# Editing a minibinder against a HEPN domain protein

The target is a HEPN domain protein from the Terrabacteria group, and the sequence shown may be one domain of it.

Target sequence: MGEQYRGFLYAAYKDKLTVEALLPDAETHSESIAFHSQQMAEKVMKEVFVQNAVVPPKTHAVDDLLAAASEKGWVKASSEAVQAAHSLSMHAVVARYAECPDITRGEALQAVAHANVIADMVGASGYDVVRIESDIHLLRQEGDASKPDSDSDPKGSCGV

The site centres on a target loop running from A53 to K58, largely nonpolar but ending in a lysine, with target Y5, F8 and V50 alongside. A 63-residue minibinder meets it mainly through two helices.

Starting binder: PSEAERKKLLEQLDQLVESFEAIMEMYSEPAAYYGEEAEEAADAEYFMIFMYILNRLLKALNQ

Predicted structure:
């Protein structure tokens, strides 16, 4: 049989590249960034199953994958990783909740950070992983190089 | 492989078959409910995953 199995880690690498390509304009691409960050984490988790000789369950829920892998003792999930998995799983559900509001740039960057929490936890458990190179400073450009003293201006208005 | 290693590999083979059977025995409706319109392609991908793991286990048993 010709070798065509590329594995979930290869697919996760493609998600990583997609997020990295979109990050310079994260406000415009916020939903795609969150989606592909969730996809990367999902595939990193599914590769853990493959490495343990188990066909992964058909789910997009990163928290379910983490719980199953942790129960088997394949990974050691910190509370930070559990929280990241819960947050990422909400991004996978968005399509079912059609009234969900638009994702902010901040929420997209949080999804990137949470995907990296999952990847780092899996890597610390002894598996090969990928992670997103997310330099938030480069994403905003060097516009803040002037070091504004804006700590005296709390943005406290809460419309929505 | 040692007798203990062989026993572990056979247990992994049982787990592999069980996990694949669970995937193939999902009698719930197609993934279209979850927005996965390429259910046929997903099944082919899961068969490729199964074959990959199976071949790895058989190679280890034949060592």
């Amino acid at each position: 049989m010709g070798e065509q199995y590329r594995g979930f880690l290869y697919a996760a690498y493609k998600d990583k590249l997609t997020v990295e390509a979109l990050l310079p304009d994260a406000e415009t691409h916020s939903e795609s960034i969150a989606f592909h960050s969730q996809q990367m984490a999902e595939k990193v988790m599914k590769e853990v199953f493959v490495q343990n000789a188990v066909v992964p369950p058909k789910t997009h829920a990163v928290d379910d994958l983490l719980a199953a892998a942790s129960e088997k003792g394949w990974v050691k999930a910190s509370s930070e990783a559990v929280q990241a998995a819960h947050s990422l799983s909400m991004h996978a559900v968005v399509a079912r909740y059609a009234e969900c509001p638009d994702i902010t740039r901040g929420e997209a960057l949080q999804a990137v950070a949470h995907a990296n929490v999952i990847a780092d936890m899996v890597g610390a458990s002894g598996y090969d992983v990928v992670r997103i190179e997310s330099d938030i400073h480069l994403l905003r450009q060097e516009g803040d190089a002037s070091k504004p003293d804006s700590d005296s201006d709390p943005k406290g208005s809460c419309g929505v | 492989p040692s007798e203990a290693e062989r026993k572990k590999l056979l247990e992994q083979l049982d787990q592999l078959v069980e996990s694949f059977e669970a995937i193939m025995e999902m009698y719930s409706e197609p993934a279209a409910y979850y927005g996965e319109e390429a259910e046929e392609a997903a099944d082919a991908e899961y068969f490729m995953i199964f074959m990959y793991i199976l071949n790895r286990l058989l190679k280890a048993l034949n060592q």

All structures and binding effects described here are computed, not measured. Each design is compared with the baseline, the best binder up to that point. Edits always refer to the binder.

## Design 1: F20L and F50R

Binder F20 in helix 1 and F50 in helix 2 both pack against target V55. With F20L and F50R in place, the binder is predicted to fall far below the baseline. No reliable pose emerges. Shrinking one nonpolar partner of the valine and charging the other probably disrupts its packing, although the effects cannot be separated.

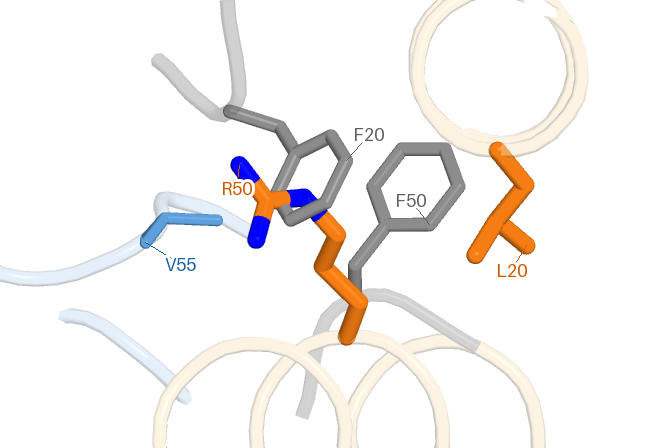
F20L and F50R beside target V55, with old side chains in gray, new ones in orange and target residues in blue. Throughout, dashed lines are the polar contacts of just the one model drawn; the text goes by what most predictions agree on, which may be fewer bonds.

## Design 2: L16A and M26Q

Binder L16 in helix 1 grazes target A53 and V55, while loop residue M26 lies against target K58. The predicted effect of L16A with M26Q is to improve binding, and both edits enter the baseline. A16 forms a backbone-to-backbone hydrogen bond with target A53, Q26 keeps the K58 contact, and binder I23 gains packing on target V55. The smaller alanine may allow a closer approach, but either edit could be responsible.

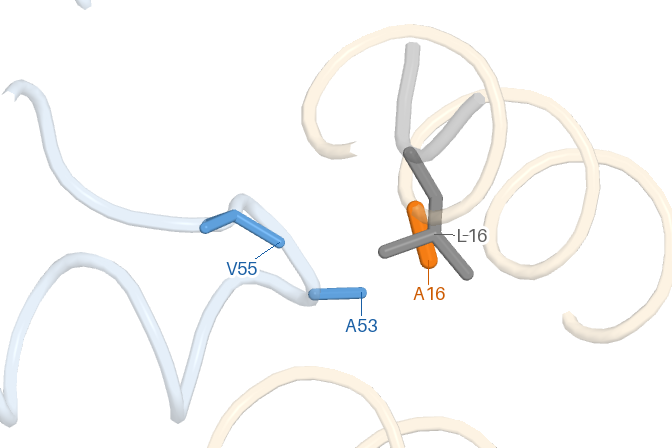
L16A near target A53 and V55.

## Design 3: Y46F and Y52K

In helix 2, binder Y46 packs along target V55 through K58 and hydrogen-bonds to target K46 and the P57 backbone. Binder Y52 rests on target Y5 and V50. Adding Y46F and Y52K is expected to weaken binding sharply. The complex has no dependable pose. Losing the hydroxyl at 46, the aromatic packing at 52, or both could account for this.

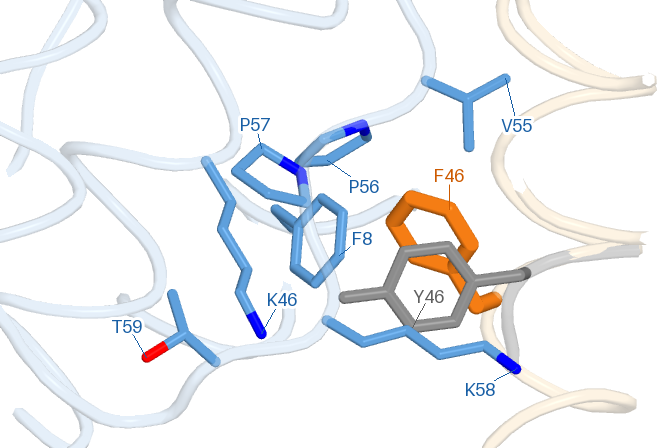
Y46F, laid onto the earlier design's pose, with target F8, K46 and V55 through T59.

## Design 4: Q15N and Q26E

Binder Q15 in helix 1 packs on target V54 and hydrogen-bonds to the target N52 backbone, while Q26 contacts target K58. With Q15N and Q26E, the modelled binder roughly matches the baseline, which stands. The shorter N15 only brushes target A53 and V54, whereas E26 forms backbone hydrogen bonds with K58, and binder M48 reaches target Q4. Gains and losses may cancel.

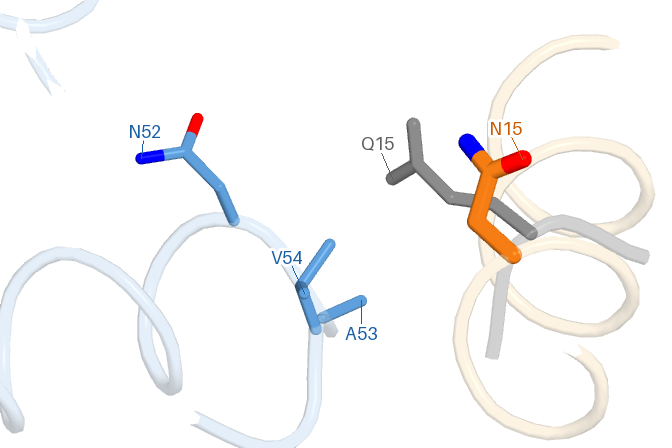
Q15N near target N52, A53 and V54.

## Design 5: Y46P

Y46P replaces the tyrosine that lies along the target loop and bonds to target K46 and P57. This variant reduces predicted binding. P46 makes only glancing contact with target V55, and the pose shifts: binder Y27 takes over from I23 against target K58, and I49 meets V55. Proline lacks both the ring's reach and its hydroxyl, and may also distort helix 2.

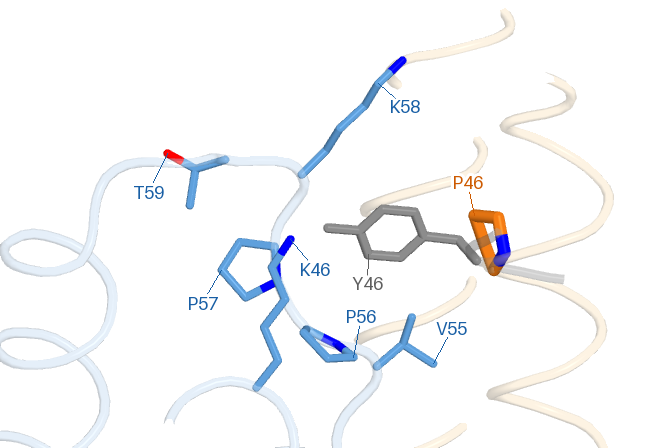
Y46P with target K46 and V55 through T59.

## Design 6: S19V

Binder S19 in helix 1 sits against target V54 and V55 and hydrogen-bonds to the V55 backbone. Introducing S19V should make binding much weaker in the model. No convincing pose remains. Valine is bulkier and has no hydroxyl, which suggests that this spot needs a small side chain able to bond to the loop's backbone.

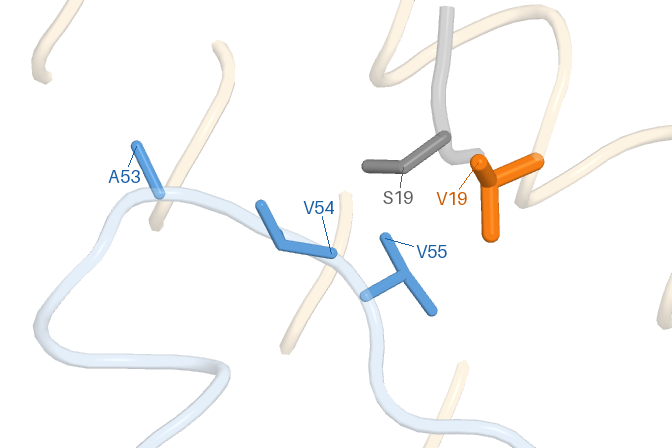
S19V near target A53, V54 and V55.

## Design 7: I49K and R56M

In helix 2, binder I49 packs on target F8, and R56 hydrogen-bonds to the target V50 backbone. Carrying I49K and R56M, the binder is predicted to underperform the baseline by a wide margin. Its placement becomes uncertain. A charged lysine is plausibly a poor partner for F8, but the simultaneous edit at 56 prevents a firm attribution.

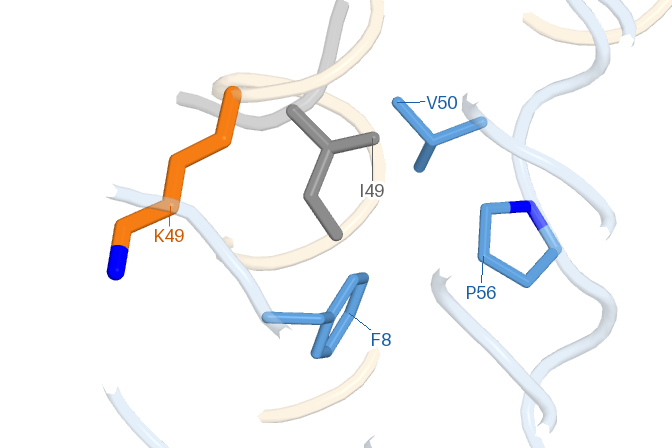
I49K, laid onto the earlier design's pose, with target F8, V50 and P56.

## Design 8: L54M

Binder L54 in helix 2 has no persistent contact with the target. L54M does essentially nothing to computed binding and is not retained. Methionine also stays clear of the target, so this conservative exchange probably leaves the interface undisturbed.

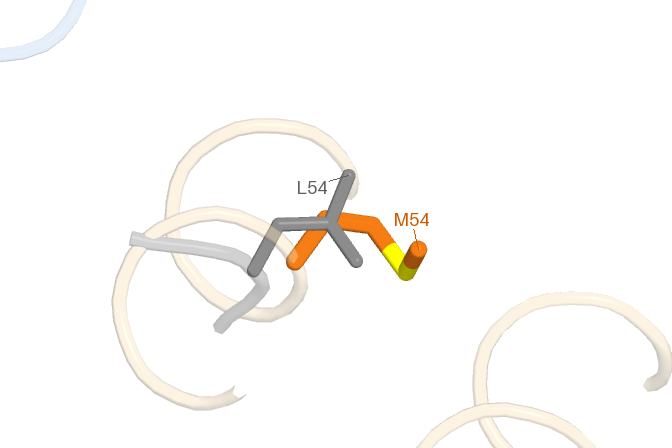
L54M, with no target residue close enough to draw.

## Design 9: Q26H and Y46F

Binder Q26 and Y46 both touch target K58, and Y46 also bonds to target K46 and P57. Adding Q26H and Y46F is expected to weaken binding. H26 loses steady contact, while F46 still packs on target V55, P57 and K58 but makes neither hydrogen bond. Either loss may matter. Because a pose survives with F46 here, Y52K probably contributed to the larger drop in design 3.

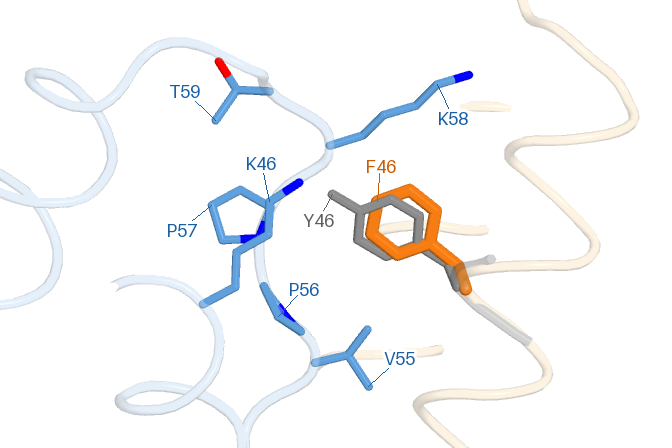
Y46F with target K46 and V55 through T59.

## Design 10: R56Y

R56Y replaces the binder arginine that bonds to the backbone of target V50. With this edit in place, the binder is predicted to underperform the baseline. Y56 finds no lasting target contact. The hydrogen bond is gone, but this design cannot distinguish that loss from a poor fit of the ring.

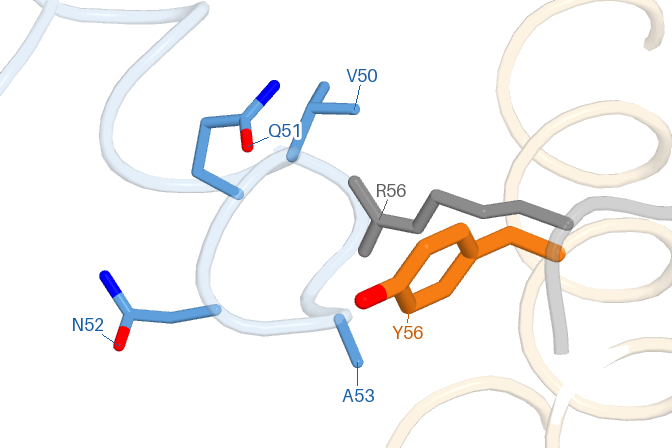
R56Y near target V50, Q51, N52 and A53.

## Design 11: Y46R

Y46R exchanges the binder tyrosine that bridges target K46 and the V55 to K58 stretch. The predicted effect is a large reduction in binding. R46 packs only on target K58, bringing two positive charges close together. Repulsion probably compounds the loss of the tyrosine's packing and hydrogen bonds.

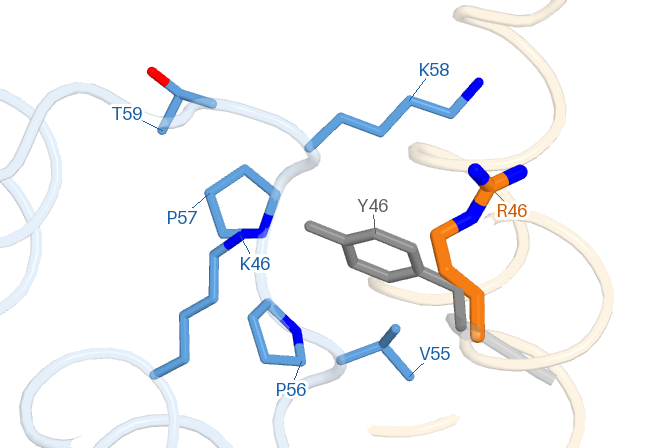
Y46R with target K46 and V55 through T59.

## Design 12: R56N

R56N shortens the binder side chain that reaches the target V50 backbone. Adding it should leave modelled binding about the same, and the baseline keeps R56. N56 has no steady target contact, so the hydrogen bond appears dispensable. The penalty for R56Y may therefore reflect the aromatic ring itself, although the contacts do not show how.

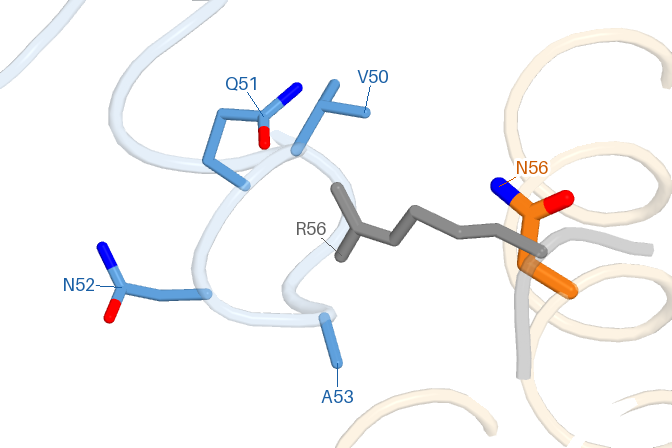
R56N near target V50, Q51, N52 and A53.

## Design 13: S19R and Y46W

Binder S19 and Y46 both pack on the target loop, bonding to its backbone at V55 and P57, respectively. With S19R and Y46W, predicted binding falls far short of the baseline. No trustworthy pose is found. Both replacements are larger and lack a hydroxyl, so crowding and lost hydrogen bonds are likely causes, with neither edit isolated.

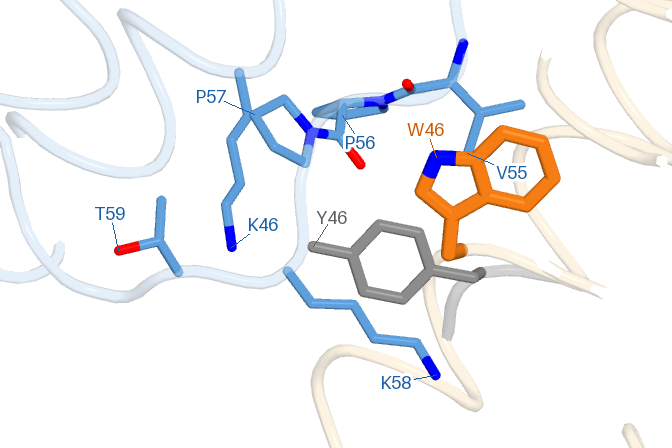
Y46W, laid onto the earlier design's pose, with target K46 and V55 through T59.

## Design 14: I23A

Binder I23 in helix 1 packs against target V55, P57 and K58. I23A improves predicted binding and joins the baseline. A23 only skims target V55, P56 and K58, but binder Q26 now packs on target P57 and binder E39 forms a salt bridge with K58. The backbone bond from binder A16 to target A53 disappears. Removing bulk may let the target loop settle against other partners.

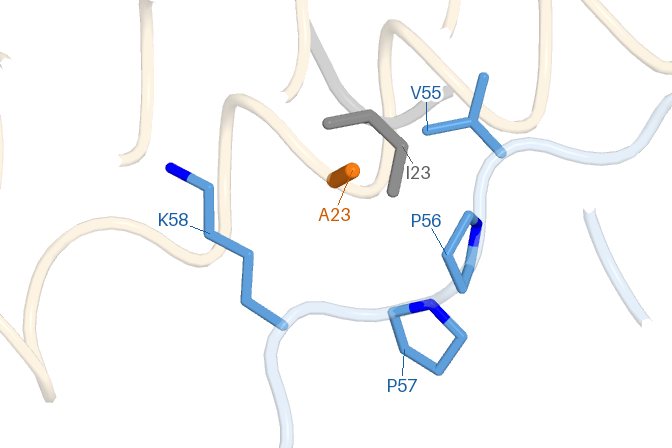
I23A near target V55, P56, P57 and K58.

## Design 15: P30E and M48E

Binder loop residue P30 makes no steady target contact, and M48 in helix 2 just brushes target Y5. Adding P30E and M48E is expected to make little difference to binding, and neither is kept. E30 packs on target H60 and hydrogen-bonds to it, while E48 makes no lasting contact. The new bond may be too peripheral to help, or may be offset by the edit at 48.

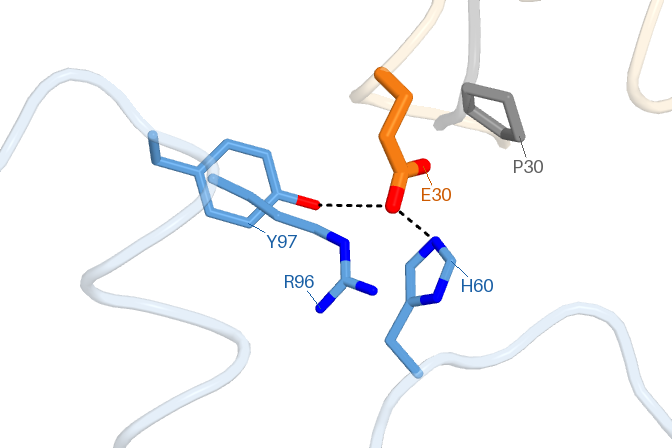
P30E near target H60, R96 and Y97.

## Design 16: F20Y

Binder F20 lies against target V55. With F20Y in place, the binder is predicted to match the baseline, which remains unchanged. Y20 preserves that packing, suggesting that the ring tolerates an added hydroxyl. Around target K58, binder Y27 gains contact while the Q26 packing and E39 salt bridge are lost, so those particular pairings seem replaceable.

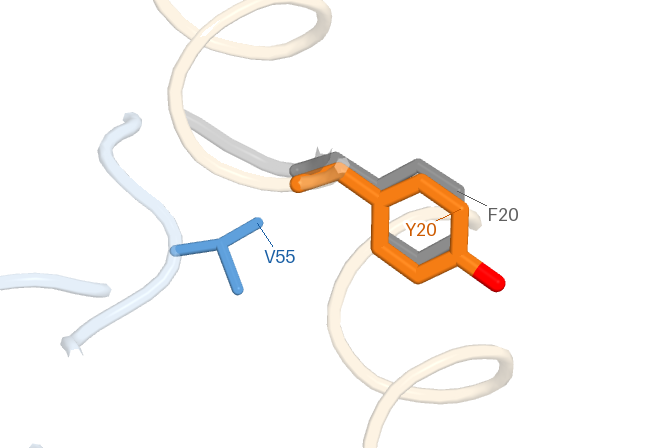
F20Y beside target V55.

## Design 17: A41I and A42V

Binder A41 and A42 in helix 2 make no sustained contact with the target. Together, A41I and A42V improve computed binding, and both are carried forward. V42 now packs on target K58, plausibly against the lysine's hydrocarbon stem, while I41 remains off the interface. The new contact is a likely explanation, but an indirect contribution from I41 cannot be excluded.

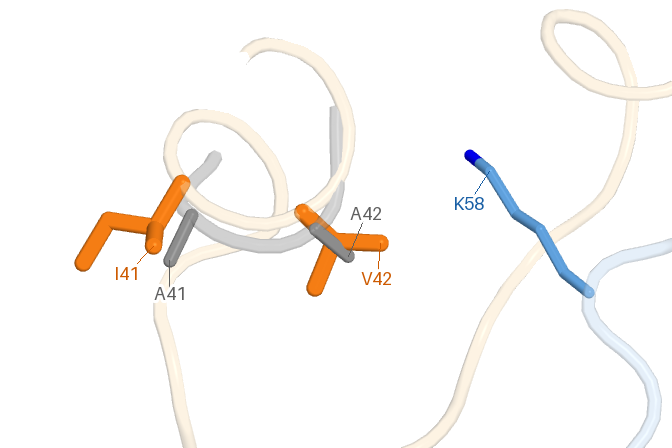
A41I and A42V with target K58.

## Design 18: A31R

Binder loop residue A31 lightly touches target R96. Adding A31R should leave predicted binding essentially unchanged, and the baseline retains alanine. R31 has no steady target contact, so its charge probably stays far enough from R96 to cost little.

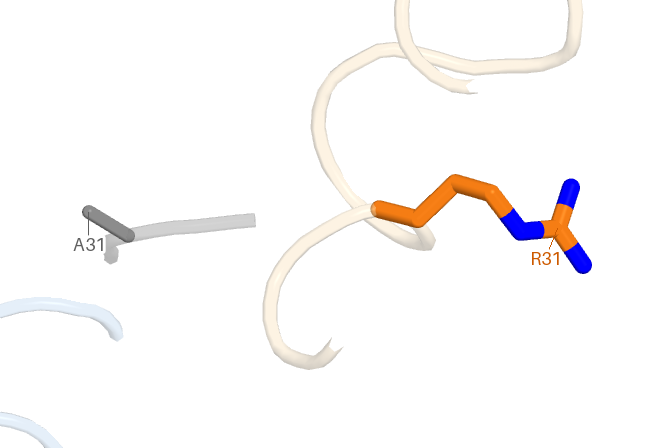
A31R, with the old binder laid onto the new pose and no target residue close enough to draw.

## The final design

The best overall is design 17, which carries L16A, I23A, M26Q, A41I and A42V. It is predicted to bind far better than the starting binder, with a confidently modelled interface.

Final binder: PSEAERKKLLEQLDQAVESFEAAMEQYSEPAAYYGEEAEEIVDAEYFMIFMYILNRLLKALNQ

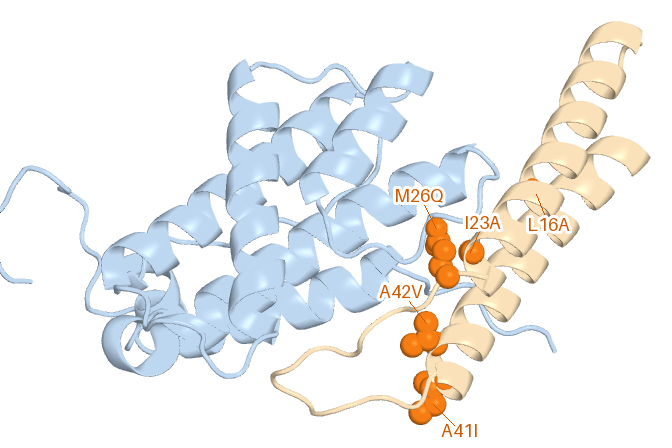
The whole final complex, with the target in pale blue, the binder in pale orange and side chains that differ from the start as orange spheres.

## What this target wants from a binder

The predictions favor a binder that grips the target's A53 to K58 loop with nonpolar packing and hydrogen bonds to its backbone. Binder S19 and Y46 supply both, and every design that alters either fares worse. Position 19 appears to need a small polar side chain, and position 46 an aromatic ring bearing a hydroxyl.

Binder F20 and F50 cover target V55, with tyrosine tolerated at 20. Binder I49, Y52, I53 and L57 extend the nonpolar surface across target Y5, F8, V50 and A53. Designs placing a positive charge at 49, 50 or 52 lose their pose, although each includes a second edit.

Near target K58, the predictions favor alanine at binder position 23. In the final model, binder Q26 packs on the lysine and forms backbone hydrogen bonds with it, V42 adds packing, and D43 supplies a salt bridge. A16 and V42 both belong to favorable pairs of edits, so their individual value is uncertain.

The changes to avoid are added bulk at 19, proline or positive charge at 46, and tyrosine at 56, where arginine and asparagine serve about equally. Extra peripheral contacts, such as the one to target H60, bring no evident gain in predicted binding.